# Editing a nanobody against pyrroloquinoline quinone biosynthesis protein D

Target, pyrroloquinoline quinone biosynthesis protein D from Paracoccus sanguinis: MSAALTDDGRATAGRADPSTASPAQAQPPAAGPGMGVTDRPVLPRGVRLHDDRVRGTKVLLGPETALMLDEIGAAIIAEIDGRRDVAEIGAALAGRYGADLDEVLPDIVEFLADMAGRRLVDQA

Starting nanobody, numbered sequentially along the chain: QVQLVESGGGLVQAGGSLRLSCAASERLSIRYVMGWFRQAPGKEREFVAAIIPFSGSTDYADSVKGRFTISRDNNKNTISLQMNSLKPEDTAVYYCAAEKSSNQLDEAYEFEHWGQGTQVTVSS

The two are predicted to dock like this:
Amino acid sequence: MSAALTDDGRATAGRADPSTASPAQAQPPAAGPGMGVTDRPVLPRGVRLHDDRVRGTKVLLGPETALMLDEIGAAIIAEIDGRRDVAEIGAALAGRYGADLDEVLPDIVEFLADMAGRRLVDQA
Amino acid sequence: QVQLVESGGGLVQAGGSLRLSCAASERLSIRYVMGWFRQAPGKEREFVAAIIPFSGSTDYADSVKGRFTISRDNNKNTISLQMNSLKPEDTAVYYCAAEKSSNQLDEAYEFEHWGQGTQVTVSS
Repeated sequence: MSAALTDDGRATAGRADPSTASPAQAQPPAAGPGMGVTDRPVLPRGVRLHDDRVRGTKVLLGPETALMLDEIGAAIIAEIDGRRDVAEIGAALAGRYGADLDEVLPDIVEFLADMAGRRLVDQA
Repeated sequence: QVQLVESGGGLVQAGGSLRLSCAASERLSIRYVMGWFRQAPGKEREFVAAIIPFSGSTDYADSVKGRFTISRDNNKNTISLQMNSLKPEDTAVYYCAAEKSSNQLDEAYEFEHWGQGTQVTVSS
């Protein structure tokens, strides 16, 4: 995947398509339930990660929701298995990408809390 | 305040190489896109290369593909631009920029953070 950037200093990430805005963009800023490092995330019934091969992107699909994910968001969702807690998922991602766990974990917690507020991730 | 600090610019003969570096003054979210732009005298600023430091995903302007390589440091707060086979047309001020990607791919990135720029001059 590659990012296409404009000449005026603006950039478009990869195969992003502005016409695919989802209803989730209209939601208020994330103020939903928390997601802590010892919680075990799970995709709720009816929620799945879909590979949109036409657009080259990943889409998180729920019963009433479709959210296109960037590369990092998709990687985090792909690690959810209902068995590992957030700390374990963070360790796997840190190892896979050569990063320090302490550096990445807060961002993973923030992302999963956002998804929980959208009802796209739950706690096991 | 996040600040971006470039280094490595200078004068080099055509065919030579330079390595630019850009360091963030504080830790950035793993979901940041970082990139290099350049502005030659009398021209508009143009995109050179971008990277998502966490995943290592990269993109390049056609004019630099095969000659320039953007890469991440092990610490993820620093990126580099290796510029090989330099040409006089590569002469420009090179700017480092960073932007936190959204959860949604329908929005063009507007780079929020910019460095002061570093001069690269390629003599024939």

All structures and effects on binding were computed predictions rather than measurements.

## Design 1: Tyr32 to Gly, Glu110 to Arg

Binder Tyr32 in CDR1 became Gly, and Glu110 in CDR3 became Arg. Their earlier contacts were unknown because the starting nanobody could not be placed reliably.

Given these edits, the model expected greatly improved binding. Gly32 made no lasting contact, and Arg110 only grazed target Asp8 and Gly9. Removing a bulky ring may have reshaped the loop, or the charge reversal may have suited nearby acids, but the effects were not separable. This became the parent, the best design so far and the base for further edits.

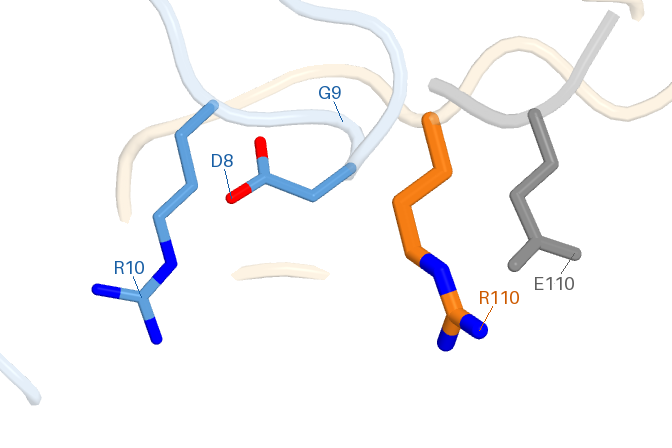
Glu110 to Arg beside target Asp8, Gly9 and Arg10, with the old side chain gray, the new one orange and target residues blue. Here and below, any dashes link polar atoms that lie close in one sampled model; a bond that most other predictions lack is treated as absent in the text.

## Design 2: Ser57 to Thr

Binder Ser57 in CDR2, which hydrogen-bonded to target Glu71, became Thr.

The variant's predicted grip neither tightened nor loosened appreciably, and the parent stayed. The pose shifted but the hydrogen bond survived, probably because Thr offers a similar hydroxyl.

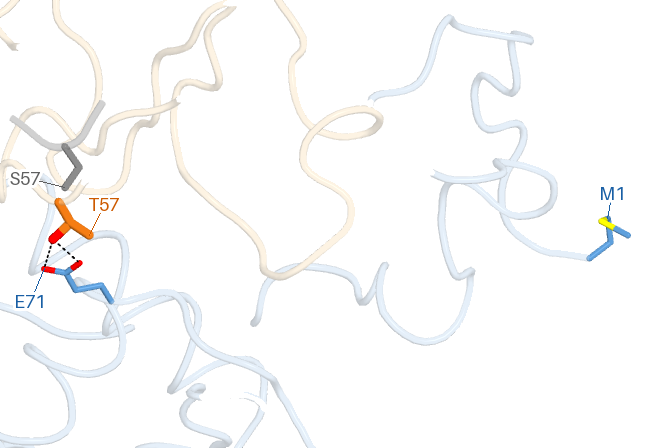
Ser57 to Thr with target Met1 and Glu71.

## Design 3: Asp106 to Ile

Binder Asp106 in CDR3, in marginal contact with target Met68, became Ile.

Binding dropped, per the model, and the edit was discarded. The pose shifted, and Ile106 likewise only brushed Met68. The hydrophobic side chain found no new packing, but the contacts did not explain the loss.

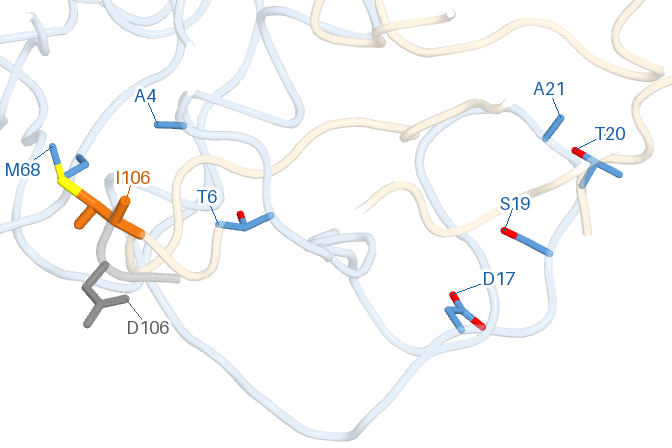
Asp106 to Ile near target Thr6, Asp17 and Met68.

## Design 4: Phe54 to Trp, Asn103 to Tyr

Binder Phe54 in CDR2 became Trp, and Asn103 in CDR3 became Tyr. Phe54 had nestled against target Ile72, Tyr97, Ala99 and Val104, while Asn103 touched target Leu67 and hydrogen-bonded to Asp114.

Modeling suggested that the binder lost much of its affinity, and the parent was kept. No reliable pose emerged. Either larger ring could have crowded the interface.

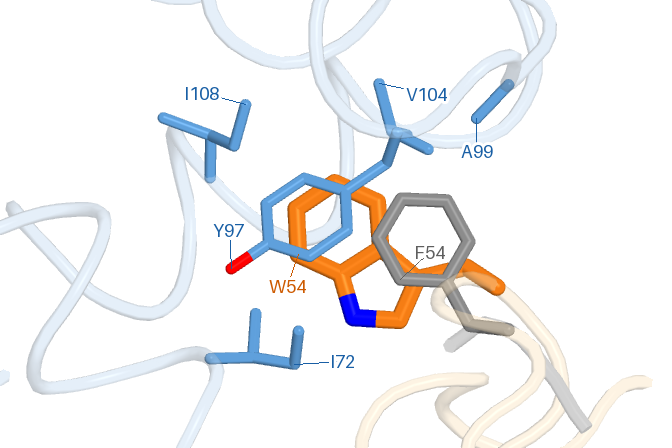
Phe54 to Trp among target Ile72, Tyr97, Ala99 and Val104.

## Design 5: Arg27 to Lys, Ala50 to Ser, Asp59 to Gly

Binder Arg27 in CDR1 became Lys, while in CDR2 Ala50 became Ser and Asp59 became Gly. Only Arg27 had held the target, through a salt bridge to Asp107 and a hydrogen bond to the Glu103 backbone.

Against the parent, these edits were predicted to leave binding about unchanged, and none was kept. Lys27 merely grazed Glu103, and positions 50 and 59 remained uninvolved. In the shifted pose, binder Trp114 met target Ala11. Either the Arg27 bonds were dispensable or other changes offset their loss.

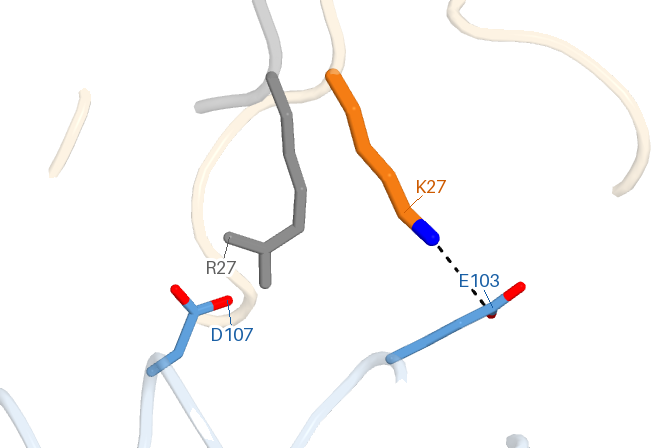
Arg27 to Lys with target Glu103 and Asp107.

## Design 6: Ile30 to Phe

Binder Ile30 in CDR1 became Phe. It had packed against target Ile72, Val104 and Asp107, with a hydrogen bond from its backbone to Asp107.

With Phe here, the model expected sharply diminished binding, so Ile stayed. The complex lost any dependable pose. Both residues are hydrophobic, which suggested that shape mattered: a broad, rigid ring probably could not fit where the branched Ile did.

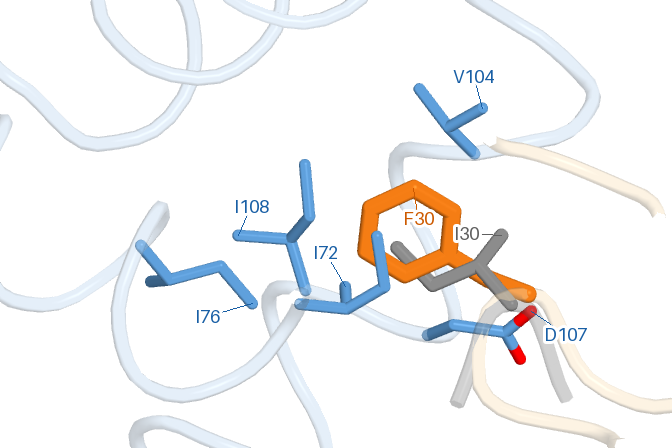
Ile30 to Phe among target Ile72, Val104, Asp107 and Ile108.

## Design 7: Phe54 to Met

Binder Phe54, lying against target Ile72, Tyr97, Ala99 and Val104, became Met.

The modeled grip loosened greatly, and the edit was dropped. The pose shifted, yet Met54 reached the same residues, so the contacts did not account for the decline. A flexible, unbranched chain may have filled this hydrophobic patch less firmly.

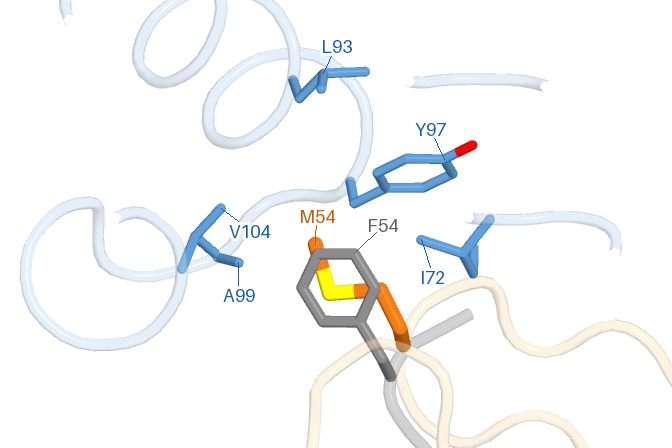
Phe54 to Met with target Ile72, Leu93, Tyr97, Ala99 and Val104.

## Design 8: Glu99 to Ala

Binder Glu99 in CDR3, which had no consistent target contact, became Ala.

Predicted binding rose, and this design became the parent. The new Ala made no steady contact either, but the pose shifted and binder Asn103 came to rest on target Asp70. The benefit was presumably indirect, perhaps from a resettled loop or less repulsion from an acidic target surface.

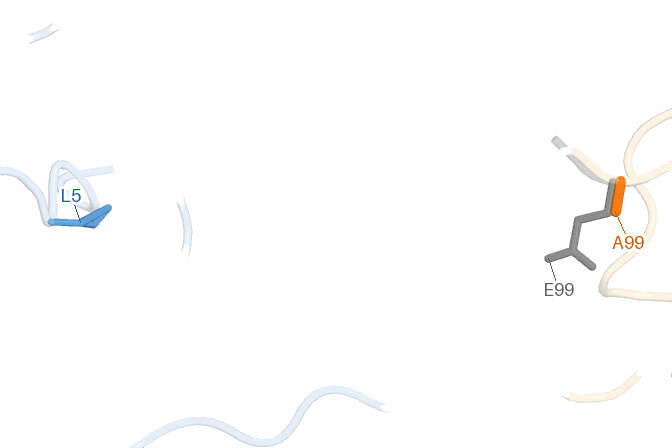
Glu99 to Ala with target Leu5.

## Design 9: Ile30 to Arg

Binder Ile30 became Arg, replacing the side chain that packed against target Ile72, Val104 and Asp107.

Modeling suggested that the binder lost affinity, and the parent stood. In a different pose, Arg30 kept the backbone bond to Asp107 but lay against target Glu103, away from Ile72 and Val104. Despite the neighboring acids, this position appeared to need compact hydrophobic packing more than positive charge.

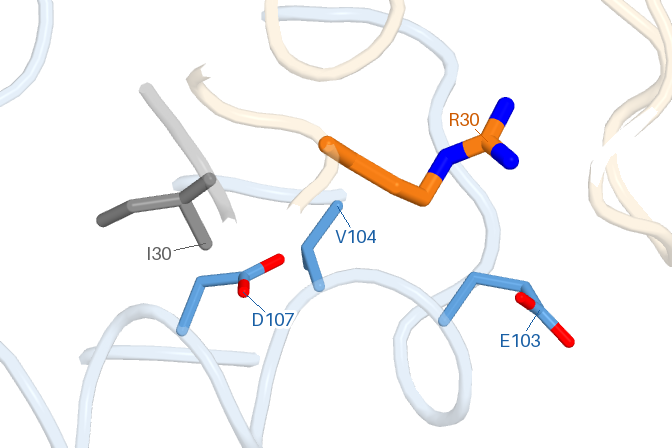
Ile30 to Arg, superimposed, with target Glu103, Val104 and Asp107.

## Design 10: Arg31 to Pro, Ser102 to Arg

Binder Arg31 in CDR1 became Pro, and Ser102 in CDR3 became Arg. Arg31 had formed a salt bridge with target Asp70 and leaned on Asp70, Ile72 and Phe111; Ser102 had only skimmed Asp70.

The pair was predicted to make a much poorer binder than the parent and was set aside. No trustworthy pose remained. Pro cannot form the salt bridge and constrains the backbone, though crowding by Arg102 was also possible.

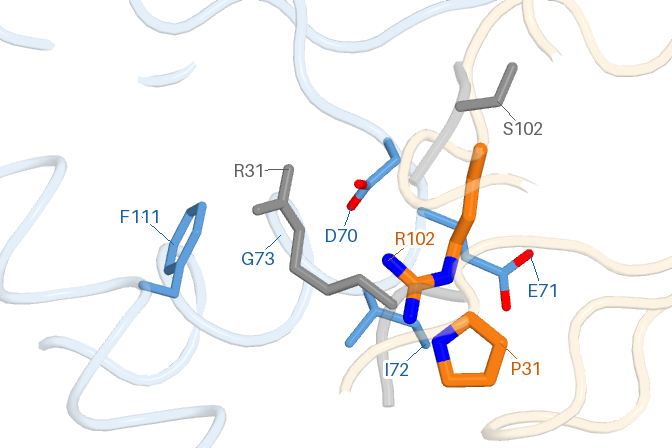
Arg31 to Pro and Ser102 to Arg, superimposed, with target Asp70, Ile72 and Phe111.

## Design 11: Ser55 to Arg, Ser57 to Gly

In the binder's CDR2, Ser55 became Arg and Ser57 became Gly. Both serines had hydrogen-bonded to target Glu71, and Ser55 also touched Tyr97.

Given these edits, the model expected far weaker binding, and neither was retained. The binder could not be positioned with confidence. Losing both hydroxyls plausibly released Glu71, and Arg may have been too long to substitute despite its complementary charge.

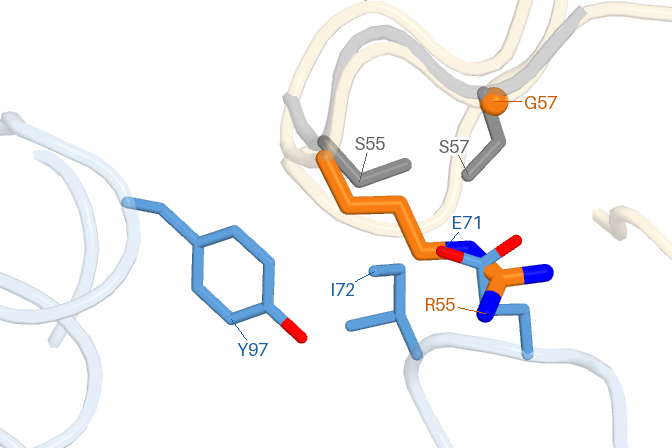
Ser55 to Arg and Ser57 to Gly, superimposed, with target Glu71, Ile72 and Tyr97.

## Design 12: Asn103 to Leu

Binder Asn103, resting on target Asp70, became Leu.

The computed grip stayed about the same, as did the parent. Leu103 spread across target Met68, Leu69 and Asp70, and binder Ser101 gained a hydrogen bond to Asp70. However, binder Arg31 stopped packing against Asp70, so gains and losses may have canceled.

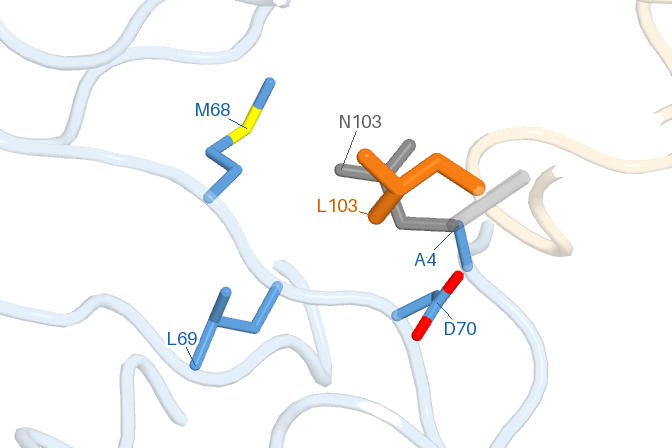
Asn103 to Leu, superimposed, with target Met68, Leu69 and Asp70.

## Design 13: Ser57 to Met

Binder Ser57, a hydrogen-bond partner of target Glu71, became Met.

Binding fell, according to the model, and Ser stayed. Met57 touched Glu71 without hydrogen-bonding to it, and binder Asn103 lost its packing on target Asp70. Since Thr had been tolerated here, the hydroxyl was probably what counted.

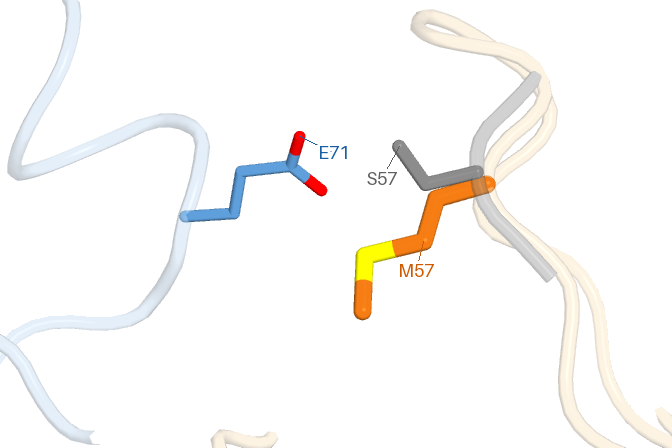
Ser57 to Met with target Glu71.

## Design 14: Ser29 to Thr

Binder Ser29 in CDR1, in slight contact with target Asp107, became Thr.

Modeling suggested that the binder roughly retained its affinity, and the edit was not adopted. The pose shifted and Thr29 sat more fully against Asp107. An extra methyl beside a charged residue apparently offered little.

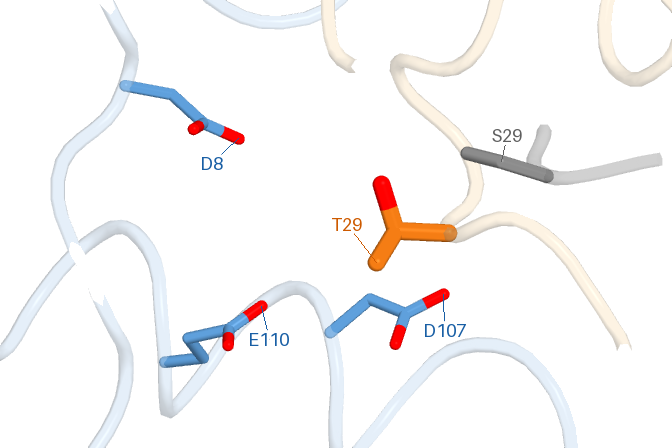
Ser29 to Thr with target Asp8, Asp107 and Glu110.

## Design 15: Phe54 to Leu, Asn103 to Leu, Phe111 to Tyr

Binder Phe54 and Asn103 both became Leu, and Phe111 in CDR3 became Tyr. In the parent, Phe54 contacted target Ile72, Tyr97 and Val104, and Asn103 contacted Asp70. Binder Phe111 had no stable partner.

These edits were predicted to make a better binder than the parent, and all were carried forward. Leu54 held Ile72 and Tyr97 but not Val104, while Tyr111 stayed uninvolved. Leu103 covered target Asp7, Met68, Leu69 and Asp70, and binder Ser101 hydrogen-bonded to Asp70. Because Leu103 alone had been neutral, the gain probably depended on another edit or on the combination. Branched Leu may have suited position 54 better than flexible Met.

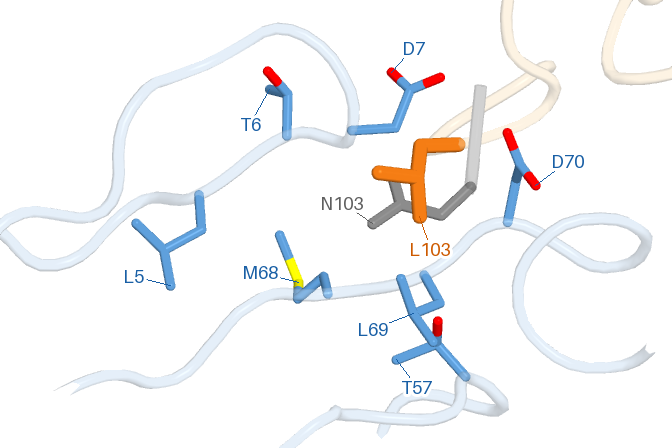
Asn103 to Leu with target Asp7, Met68, Leu69 and Asp70.

## Design 16: Leu54 to Thr, Ser55 to Asn, Leu103 to Lys

Binder Leu54 became Thr, Ser55 became Asn and Leu103 became Lys. Leu54 had lain against target Ile72 and Tyr97, Ser55 had bonded to Glu71 and touched Tyr97, and Leu103 had covered Asp7 and Met68 through Asp70.

With these edits, the model expected severely diminished binding, and the parent remained. No credible pose was found. Polar replacements for both leucines may have cost hydrophobic packing, and Asn may have misplaced the bond to Glu71, but no single cause was isolated.

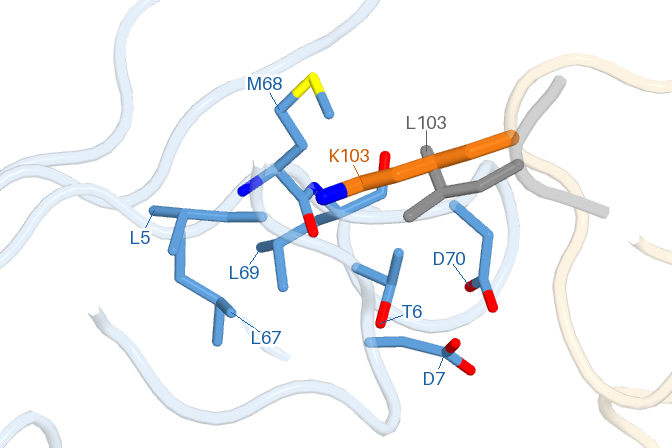
Leu103 to Lys, superimposed, with target Asp7, Met68, Leu69 and Asp70.

## Design 17: Arg27 to Gly, Ile30 to Leu, Ser55 to Pro

Binder Arg27 became Gly, Ile30 became Leu and Ser55 became Pro. Arg27 had a salt bridge to target Glu103. Ile30 had packed against Ile72, Val104, Asp107 and Ile108, its backbone bonding to Asp107, while Ser55 engaged Glu71 and Tyr97.

The predicted grip loosened drastically, and the edits were discarded. The pose became indeterminate. A charge and a hydroxyl had gone together, so the result could not show whether Leu alone would fit at position 30.

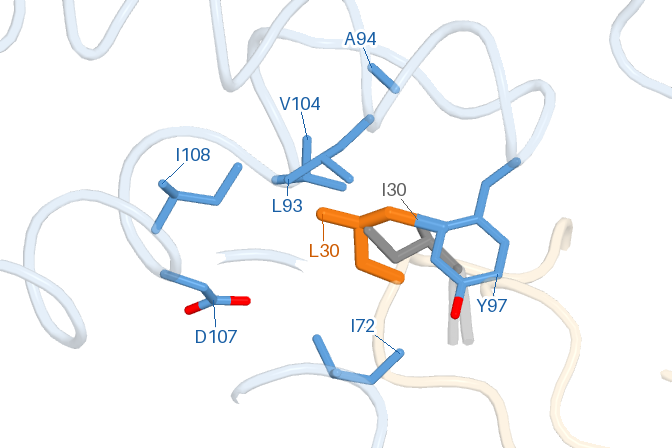
Ile30 to Leu among target Ile72, Val104, Asp107 and Ile108.

## What the predictions favored

Design 15 was the best overall, with a confident interface and far better predicted binding than the start. It carried Tyr32 to Gly, Phe54 to Leu, Glu99 to Ala, Asn103 to Leu, Glu110 to Arg and Phe111 to Tyr.

Final sequence: QVQLVESGGGLVQAGGSLRLSCAASERLSIRGVMGWFRQAPGKEREFVAAIIPLSGSTDYADSVKGRFTISRDNNKNTISLQMNSLKPEDTAVYYCAAAKSSLQLDEAYRYEHWGQGTQVTVSS

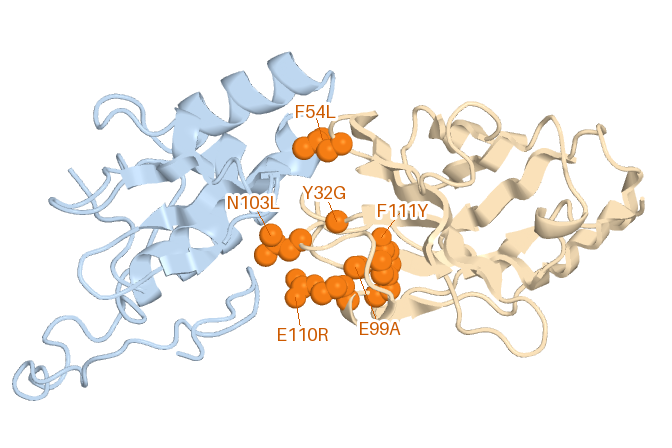
The whole final complex, with the target pale blue, the binder pale orange and side chains that differ from the start as orange spheres.

The predictions favored close-fitting hydrophobic side chains on the target's helical patch of Ile72, Tyr97, Val104 and Ile108. The binder supplied Ile30, Ile52 and Leu54, with Phe also workable at 54. Leu103 covered target Met68 to Asp70, though it gave no clear gain alone.

Around that core, the target's acids were met by small hydroxyls and arginines. Binder Ser55 and Ser57 bonded to Glu71, with Thr acceptable at 57, and Ser101 bonded to Asp70. Binder Arg31, Arg27 and Arg110 formed salt bridges with target Asp70, Glu103 and Asp7, respectively, although the Arg27 bridge seemed replaceable. Away from direct contact, Ala was preferred to Glu at binder position 99, and Gly32 arrived only alongside Arg110.

The single edits to avoid, by these predictions, were Phe or Arg at binder position 30, Met at 54 or 57, and Ile at 106. Combinations that removed Arg31 or Ser55, or put Trp at 54 together with Tyr at 103, left no reliable pose.